Interviewer: The target is the DNA repair protein RadC from Eubacteriales, or possibly one domain of it: MRITKYRTELDTNRHNVLVKESAVNYACDSLNNPAAIATMFNSVFGLNRMAEEYVYMLSFSTAFKVLGAFEISHGSIRASLISPREIFIRLLLSGAASFVICHNHPSGICIPSGEDISMTKRLKKCADLMGVQFTDHIIMGDSYYSFQEHKLL

The starting design is a 64-residue minibinder: MIKSLLEAALSIFQNSENAKQVKKLLKRFMKVLDAMDDGNEEEVKKAIKKFKKRFKKFKKRKKQ

Folding the sequences together gives this model.
């Protein structure tokens, strides 16, 4: 499958647009489970080897095709650092029906913090109001933790 | 048929025929997103209500 990473820019009319940053061919038939998604982020983006915390989003069509990958933030993650606005702008511009949030813990410990849980709950409320499915939040460390697998999404 | 706020916003972005009305709708949608960032649940609900009301008026004018 084709994994395309986008960034957002403002055009001359100050409208948000997606700009392709990179693209790779990734040898996988589907990203339909947490393990497959974690493996892709570690292989393509090296997320489990990052020295800082990064937050990525993966957006999907109604047919569960990957539409894009997005870096949402980097640096320490706090509930106030994850912006629903930035997430939903990118979902809108990519035409997404669903999305996954992925981030790493440089410590290697993939158990979610209280702040990770609070952010996930807040984002889930926003996604429900928008009518887009927030399918999983995946934390990368020495292994991975899936909120979906642990019934927290 | 529009099933979600995101689908409503997408239909607005894809329609450029009435630039002034489209711009007003997009501005109201962005206010929904700004309210979400502020974390004020009541302001989010108010902003969504205003967007939906204006979007319904926009849809009616398009059919005429």
């Amino acid at each position: 499958m084709r994994i395309t990473k986008y960034r957002t820019e403002l055009d001359t009319n100050r409208h948000n647009v997606l700009v392709k940053e990179s693209a790779v061919n990734y040898a996988c038939d589907s990203l339909n489970n947490p393990a497959a998604i974690a493996t892709m982020f570690n292989s393509v983006f090296g997320l489990n080897r990052m020295a800082e915390e990064y937050v990525y989003m993966l957006s999907f069509s109604t047919a569960f095709k990957v539409l894009g990958a997005f870096e949402i933030s980097h640096g320490s993650i706090r509930a106030s650092l994850i912006s629903p606005r930035e997430i939903f702008i990118r979902l809108l511009l990519s035409g997404a029906a669903s999305f996954v949030i992925c981030h790493n813990h440089p410590s290697g410990i993939c158990i979610p913090s209280g702040e990770d849980i609070s952010m996930t709950k807040r984002l889930k409320k926003c996604a429900d109001l928008m009518g887009v499915q927030f399918t999983d939040h995946i934390i990368m460390g020495d292994s991975y933790y899936s909120f979906q697998e642990h019934k927290l999404l | 048929m529009i099933k979600s706020l995101l689908e409503a916003a997408l239909s607005i972005f894809q329609n450029s025929e009435n630039a002034k009305q489209v711009k007003k709708l997009l501005k109201r949608f962005m206010k929904v997103l700004d309210a979400m960032d502020d974390g004020n649940e009541e302001e989010v609900k108010k902003a969504i209500k205003k967007f939906k009301k204006r979007f319904k008026k926009f849809k009616k004018r398009k059919k005429q």

How does it sit?

Designer: Its first two helices cover a hydrophobic patch formed by the target's Phe88, Ile89, Leu92 and Met130. Beside that, the binder's Asp34 makes a salt bridge with the target's Arg85, and its third helix reaches the target's Lys125 and Leu129. Nothing here is measured in a lab: the structures and the effect of each change come from computer predictions.

Interviewer: What does L5F/L33F do? The binder's Leu5 touches the target's Met130, with a hydrogen bond between their backbones, and Leu33 lies against the target's Arg85, Phe88, Ile89 and Met130.

Designer: Predicted affinity is lower, and the binder has no reliable placement. Two rigid rings may be hard to fit around Met130, but either change could be responsible.

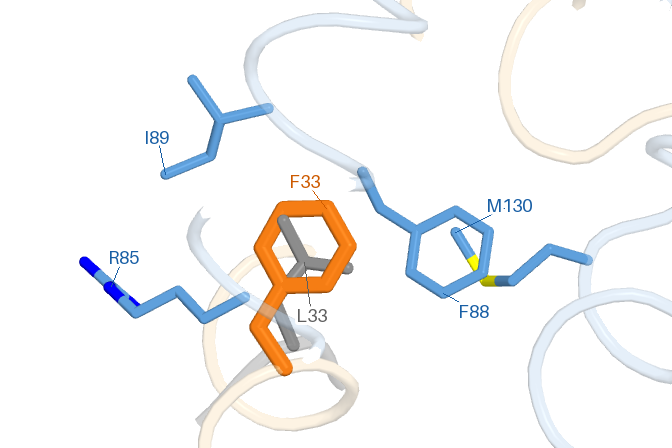
L33F beside the target's Arg85, Phe88, Ile89 and Met130, with the old side chain gray, the new one orange and target residues blue. Each close-up shows one of several predicted models, with close polar atoms joined by dashes; the description keeps to bonds found in a majority of the models.

Interviewer: Back on the starting design, take A9L/E41K. Ala9 touches the target's Leu92, and Glu41 forms a salt bridge with its Lys125.

Designer: This variant is expected to be a weaker binder, and its position is uncertain. Leucine could crowd Leu92, while lysine would replace an attraction to Lys125 with repulsion. The two effects can't be separated.

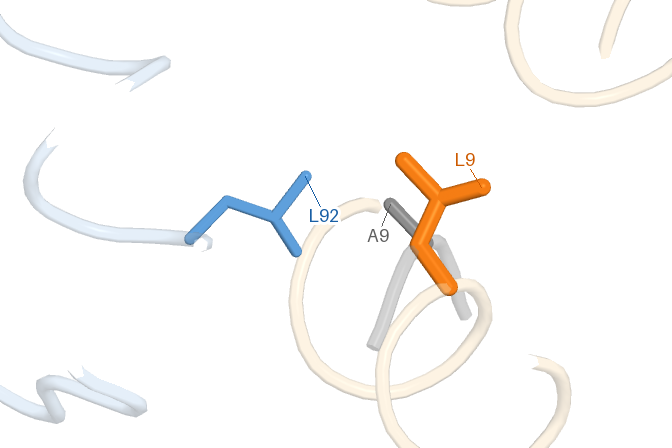
A9L next to the target's Leu92.

Interviewer: And L33D alone, at the leucine resting on the target's Arg85, Phe88, Ile89 and Met130?

Designer: Predicted affinity is lower, with no dependable pose. Although Arg85 is close, the surroundings are mostly hydrophobic, and burying a carboxylate there probably costs more than any charge pairing returns.

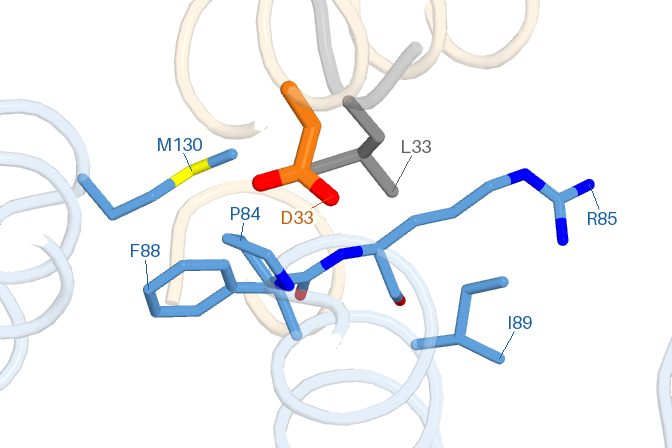
L33D laid onto the earlier design's pose, with the target's Pro84, Arg85, Phe88, Ile89 and Met130.

Interviewer: What about A9S/L26Y? Ala9 sits against the target's Leu92, while Leu26 has no consistent partner.

Designer: The pair gives a higher predicted affinity and becomes the best design so far. Ser9 still touches Leu92. Tyr26 reaches a target strand, lying against His15 and hydrogen bonding to Asn16, including its backbone. The binder shifts, bringing its Lys23 to the target's Asn13 and His15 and its Phe29 to Phe88, while loosening contacts around the target's Arg122, Leu129 and Met130. Tyrosine's reach and hydroxyl offer a plausible explanation, though the serine may contribute.

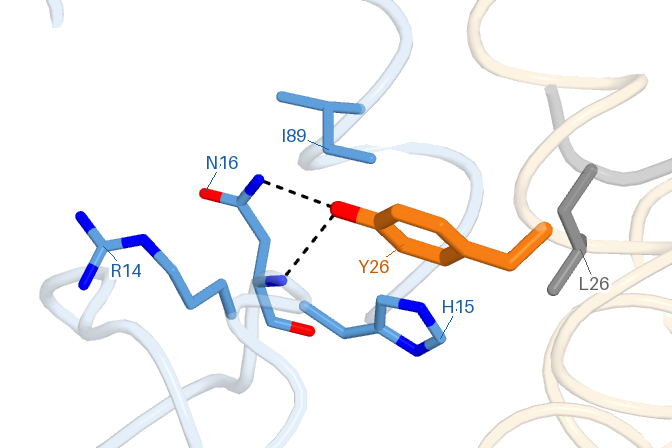
L26Y with the target's Arg14, His15, Asn16 and Ile89.

Interviewer: On that design, consider F13I/L33Y. The binder's Phe13 now touches the target's Leu93, and Leu33 touches its Arg85, Phe88 and Ile89.

Designer: Predicted affinity is much higher, so both changes carry forward. Tyr33 spans the target's Phe88, Ile89, Leu92 and Met130, and Ile13 meets its His15. The pose moves again. The binder's Leu10 settles on the target's Leu92 and Leu93, and Lys3 on its Val132, while the recent Lys23 and Phe29 contacts go. The broad ring may fill the patch better, though neither change is isolated. Phenylalanine at 33 came with a different pose and accompanying change, so the comparison doesn't show that the hydroxyl matters.

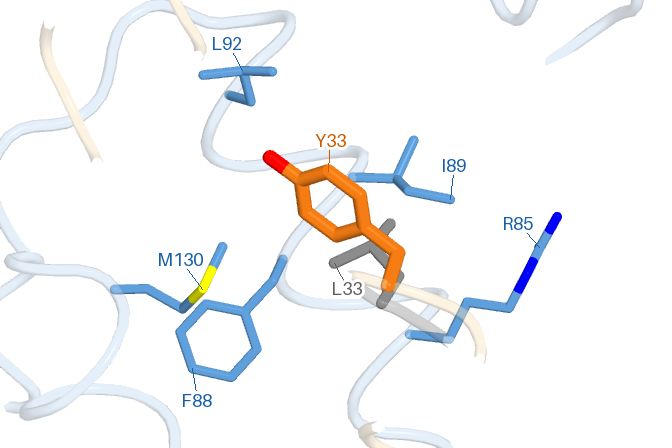
L33Y among the target's Arg85, Phe88, Ile89, Leu92 and Met130.

Interviewer: How does D37H/E41I fare? Asp37 hydrogen bonds to the target's Ser83 and the backbone of Arg85, and its own backbone bonds to the target's Arg122. Glu41 now only grazes the target's Lys125 and Leu129.

Designer: A much weaker binder is expected, and the prediction can't place it with confidence. Asp37 had more contacts to lose, so I suspect the bulkier histidine, but the isoleucine isn't cleared.

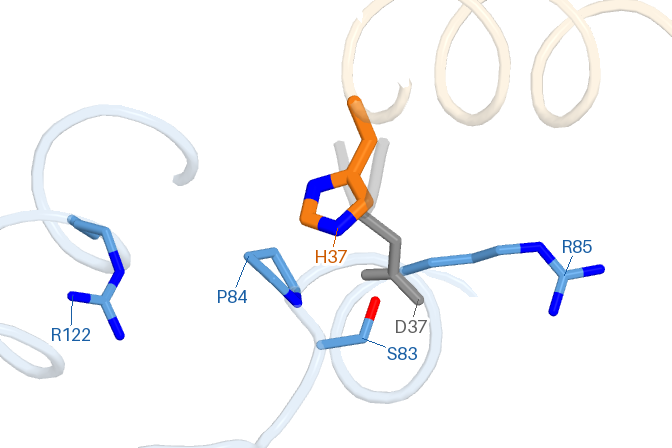
D37H near the target's Ser83, Pro84, Arg85 and Arg122.

Interviewer: What if that aspartate, bonded to the target's Ser83, Arg85 and Arg122, is the only change, as D37S?

Designer: Predicted affinity is again far lower. Ser37 merely brushes Ser83, and the binder's Met36 loses a backbone hydrogen bond to Arg122. A target helix begins here, and its exposed backbone NH groups suit a carboxylate. Serine is probably too short, and like neutral histidine it lacks the negative charge.

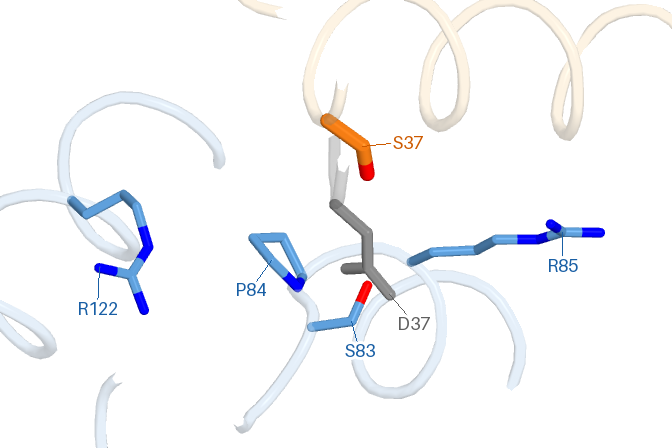
D37S with the target's Ser83, Pro84, Arg85 and Arg122.

Interviewer: Then L10V, where the leucine rests on the target's Leu92 and Leu93?

Designer: It is expected to be a far weaker binder. Val10 still touches both, and the binder's Tyr33 even adds contact with the target's Arg85, so the contacts don't explain the drop. Valine is shorter and less suited to a helix, which may matter.

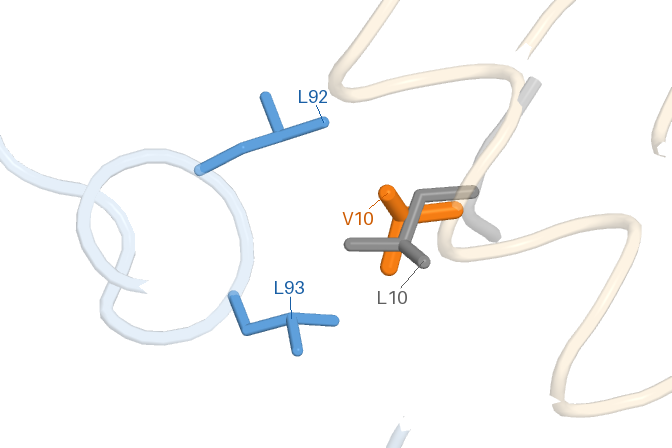
L10V against the target's Leu92 and Leu93.

Interviewer: And L10R/F29L? Both original residues touch the target's Leu92, and Leu10 also touches its Leu93.

Designer: That leaves predicted affinity much lower and the pose unresolved. Arginine brings charge to a hydrophobic surface, and leucine at 29 offers less area than phenylalanine. Either could spoil the cover over Leu92.

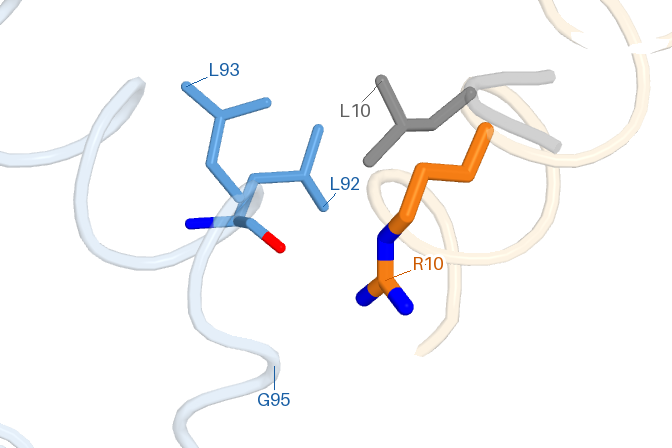
L10R laid onto the earlier design's pose, with the target's Leu92, Leu93 and Gly95.

Interviewer: What happens with Y33S, at the ring spanning the target's Phe88, Ile89, Leu92 and Met130?

Designer: The expectation is a much weaker binder, and no trustworthy pose emerges. Serine keeps a hydroxyl but gives up the ring. Together with the aspartate result, this suggests the site needs substantial nonpolar surface.

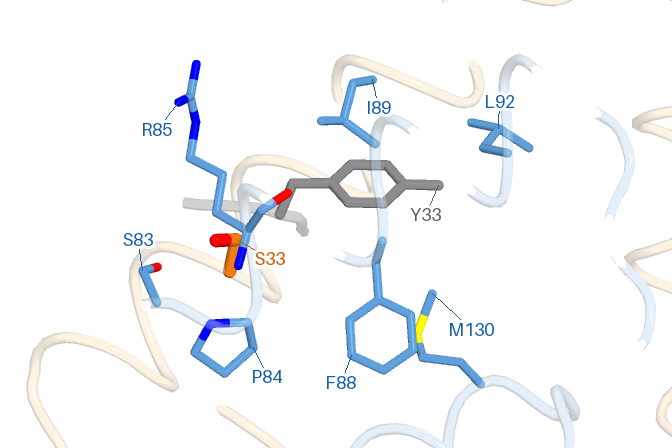
Y33S with the target's Arg85, Phe88, Ile89, Leu92 and Met130 among the surrounding residues.

Interviewer: How about M36L? Met36 nestles against the target's Pro84, Phe88, Cys126 and Met130, and its backbone bonds to the target's Arg122.

Designer: This is expected to be a stronger binder, and it becomes the best design so far. Leu36 keeps those side-chain contacts without the Arg122 bond, and the binder's Glu41 now rests on the target's Leu129. Leucine is less flexible than methionine, so it may fill the same hollow with less loss of freedom.

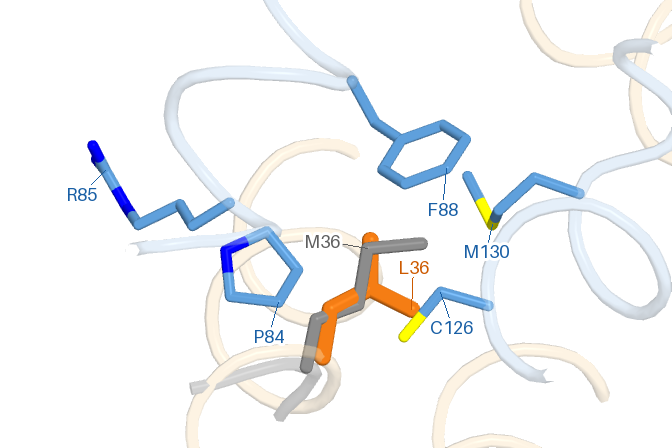
M36L beside the target's Pro84, Arg85, Phe88, Cys126 and Met130.

Interviewer: Building on that, what of M1G/F58L? Neither residue stays in touch with the target.

Designer: Predicted affinity is essentially unchanged, and the changes aren't kept. The replacements make no lasting contact either, as might be expected near the chain's ends, away from the interface.

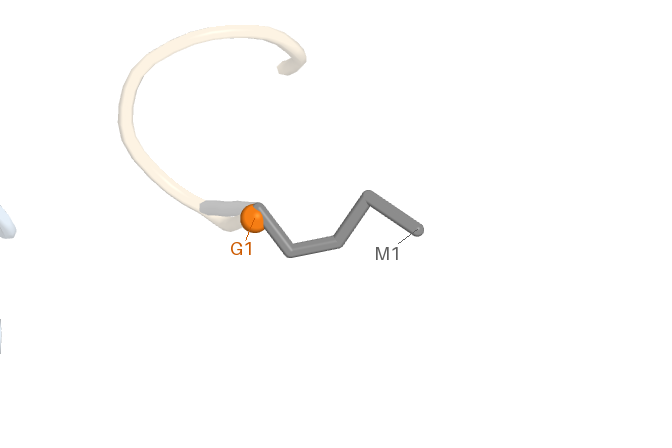
M1G, with no target residue close enough to be drawn.

Interviewer: And E7I, where the glutamate just skims the target's Leu92?

Designer: Here predicted affinity is lower. Ile7 also only skims Leu92, and the binder's Lys3 loses contact with the target's Val132. Isoleucine seems to bury little at this edge, and its branching may disturb the first helix.

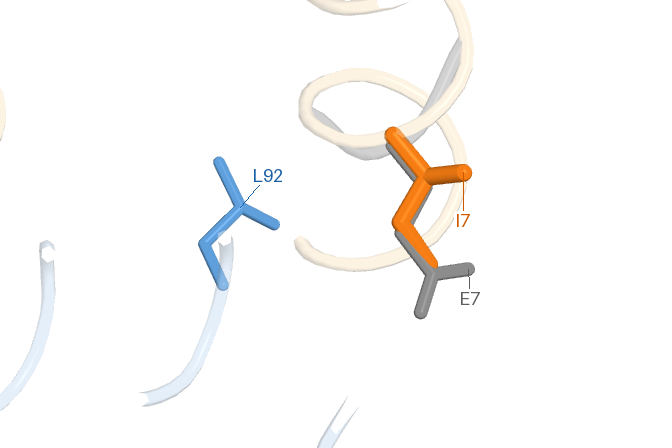
E7I near the target's Leu92.

Interviewer: What about I12L/N18Q? Neither the binder's Ile12 nor its loop residue Asn18 has a regular contact with the target.

Designer: The variant is expected to be a much weaker binder, with no settled position. Target contacts can't account for that. The changes might alter the binder's own packing or the turn between its first two helices.

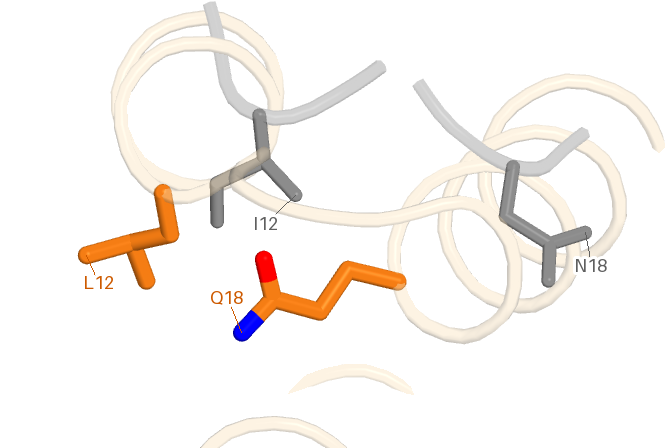
I12L and N18Q laid onto the earlier design's pose, with no target residue close enough to be drawn.

Interviewer: Suppose it's N18Q/I48L instead. Asn18 makes no steady contact, and Ile48 lightly touches the target's Leu129.

Designer: Once more predicted affinity is far lower and the placement unreliable. N18Q is common to both variants, and asparagine often stabilizes turns, so it is a reasonable suspect. Without a variant carrying it alone, that remains an inference.

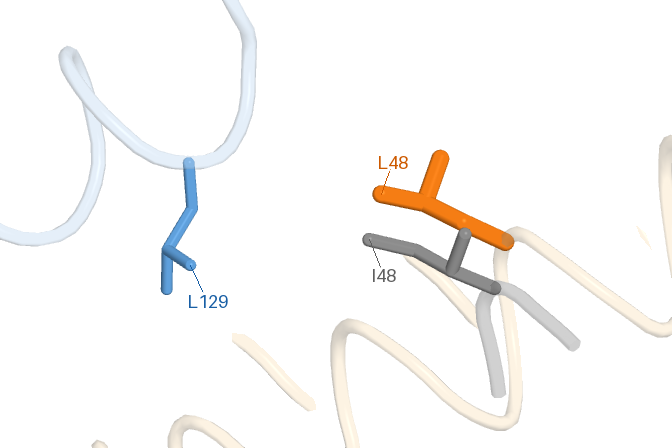
I48L near the target's Leu129.

Interviewer: Take E7I/M30E. Glu7 grazes the target's Leu92, and Met30 lies on its Ile89.

Designer: A weaker binder is expected. Ile7 now meets the target's Leu92 and Gly95, and Glu30 trades the Ile89 contact for a salt bridge with the target's Arg85. The binder's Leu6 gains contact with the target's Met130 as Tyr33 loses it. E7I already lowers predicted affinity alone, so the glutamate's effect is unclear, but the new salt bridge doesn't rescue the pair.

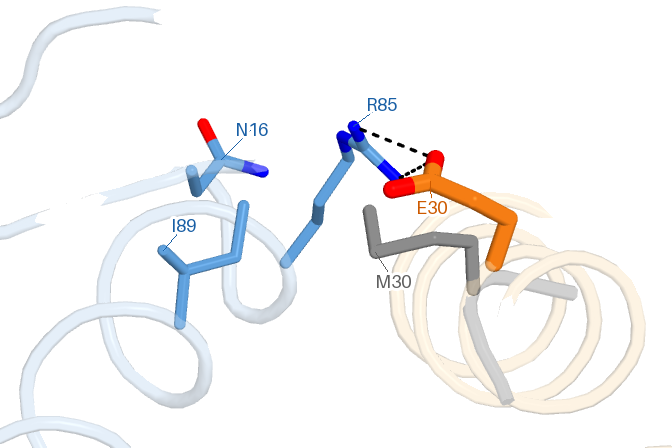
M30E with the target's Asn16, Arg85 and Ile89.

Interviewer: What does L6K/I13S do? The binder's Leu6 touches the target's Leu92, and its Ile13 touches the target's His15.

Designer: Predicted affinity is much lower. Lys6 still meets Leu92 and hydrogen bonds to the backbone of the target's Gly95, but Ser13 finds no stable partner. The binder's Ser9 picks up Leu92, while Leu10 leaves both target leucines and Lys3 leaves the target's Val132. The two polar replacements probably unseat the first helix, at a cost the new bond doesn't repay.

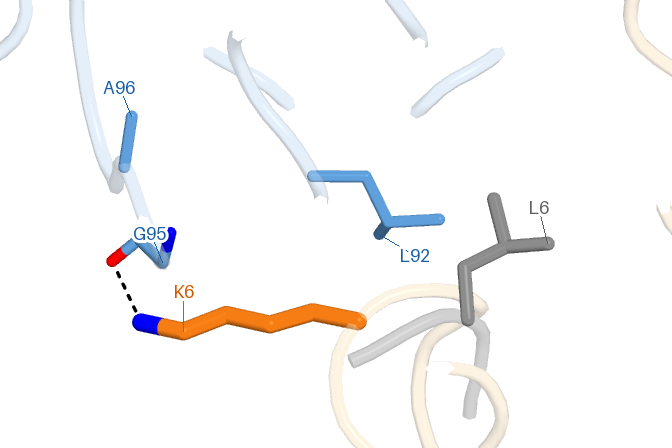
L6K with the old binder laid onto the new pose, beside the target's Leu92, Gly95 and Ala96.

Interviewer: And K3R? Lys3 hydrogen bonds to the backbone of the target's Ala96 and touches its Val132.

Designer: Predicted affinity stays about level, so lysine remains. Arg3 bonds to the backbones of the target's Ala96 and Gly131 and touches its Ala97 in place of Val132. Either long, positive side chain seems able to serve these backbone carbonyls.

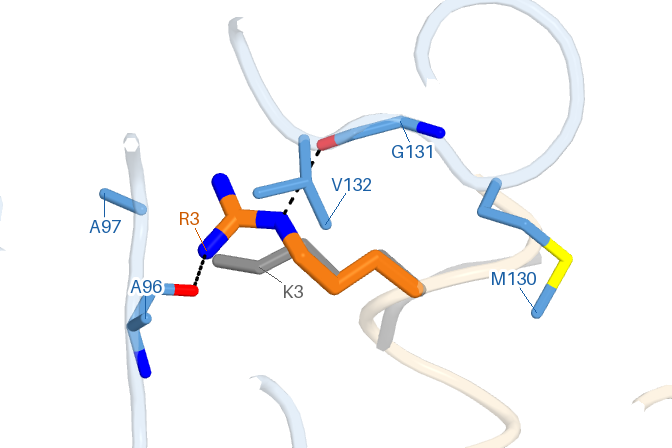
K3R with the target's Ala96, Ala97, Met130, Gly131 and Val132.

Interviewer: Which design comes out best overall?

Designer: The one carrying A9S/F13I/L26Y/L33Y/M36L. Its predicted affinity is far higher than the starting design's, and its modelled interface is confident.

Its sequence is: MIKSLLEASLSIIQNSENAKQVKKLYKRFMKVYDALDDGNEEEVKKAIKKFKKRFKKFKKRKKQ

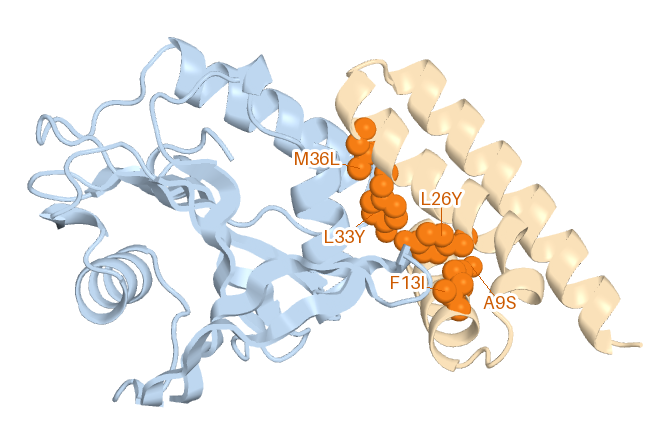
The whole final complex, with the target pale blue, the binder pale orange and side chains that differ from the start as orange spheres.

Interviewer: So what does this target want from a binder?

Designer: The predictions favor broad hydrophobic cover with a few well-placed polar groups. On the binder, that means a large side chain such as Tyr33 over the target's Phe88, Ile89, Leu92 and Met130, Leu36 in the hollow by its Pro84 and Cys126, and Leu10 on its Leu92 and Leu93. Asp37 supplies a carboxylate at the target's Ser83 and Arg85, and position 3 accepts lysine or arginine.

With less certainty, because the changes come in pairs, they favor Tyr26 reaching the target's His15 and Asn16, hydrophobic residues at binder positions 6, 13 and 29, and keeping the loop's Asn18.

They disfavor small or charged residues at 33, shortening Leu10, replacing Asp37 and putting isoleucine at 7. An extra hydrogen bond or salt bridge doesn't guarantee higher predicted affinity, and even conservative changes away from the interface can lower it.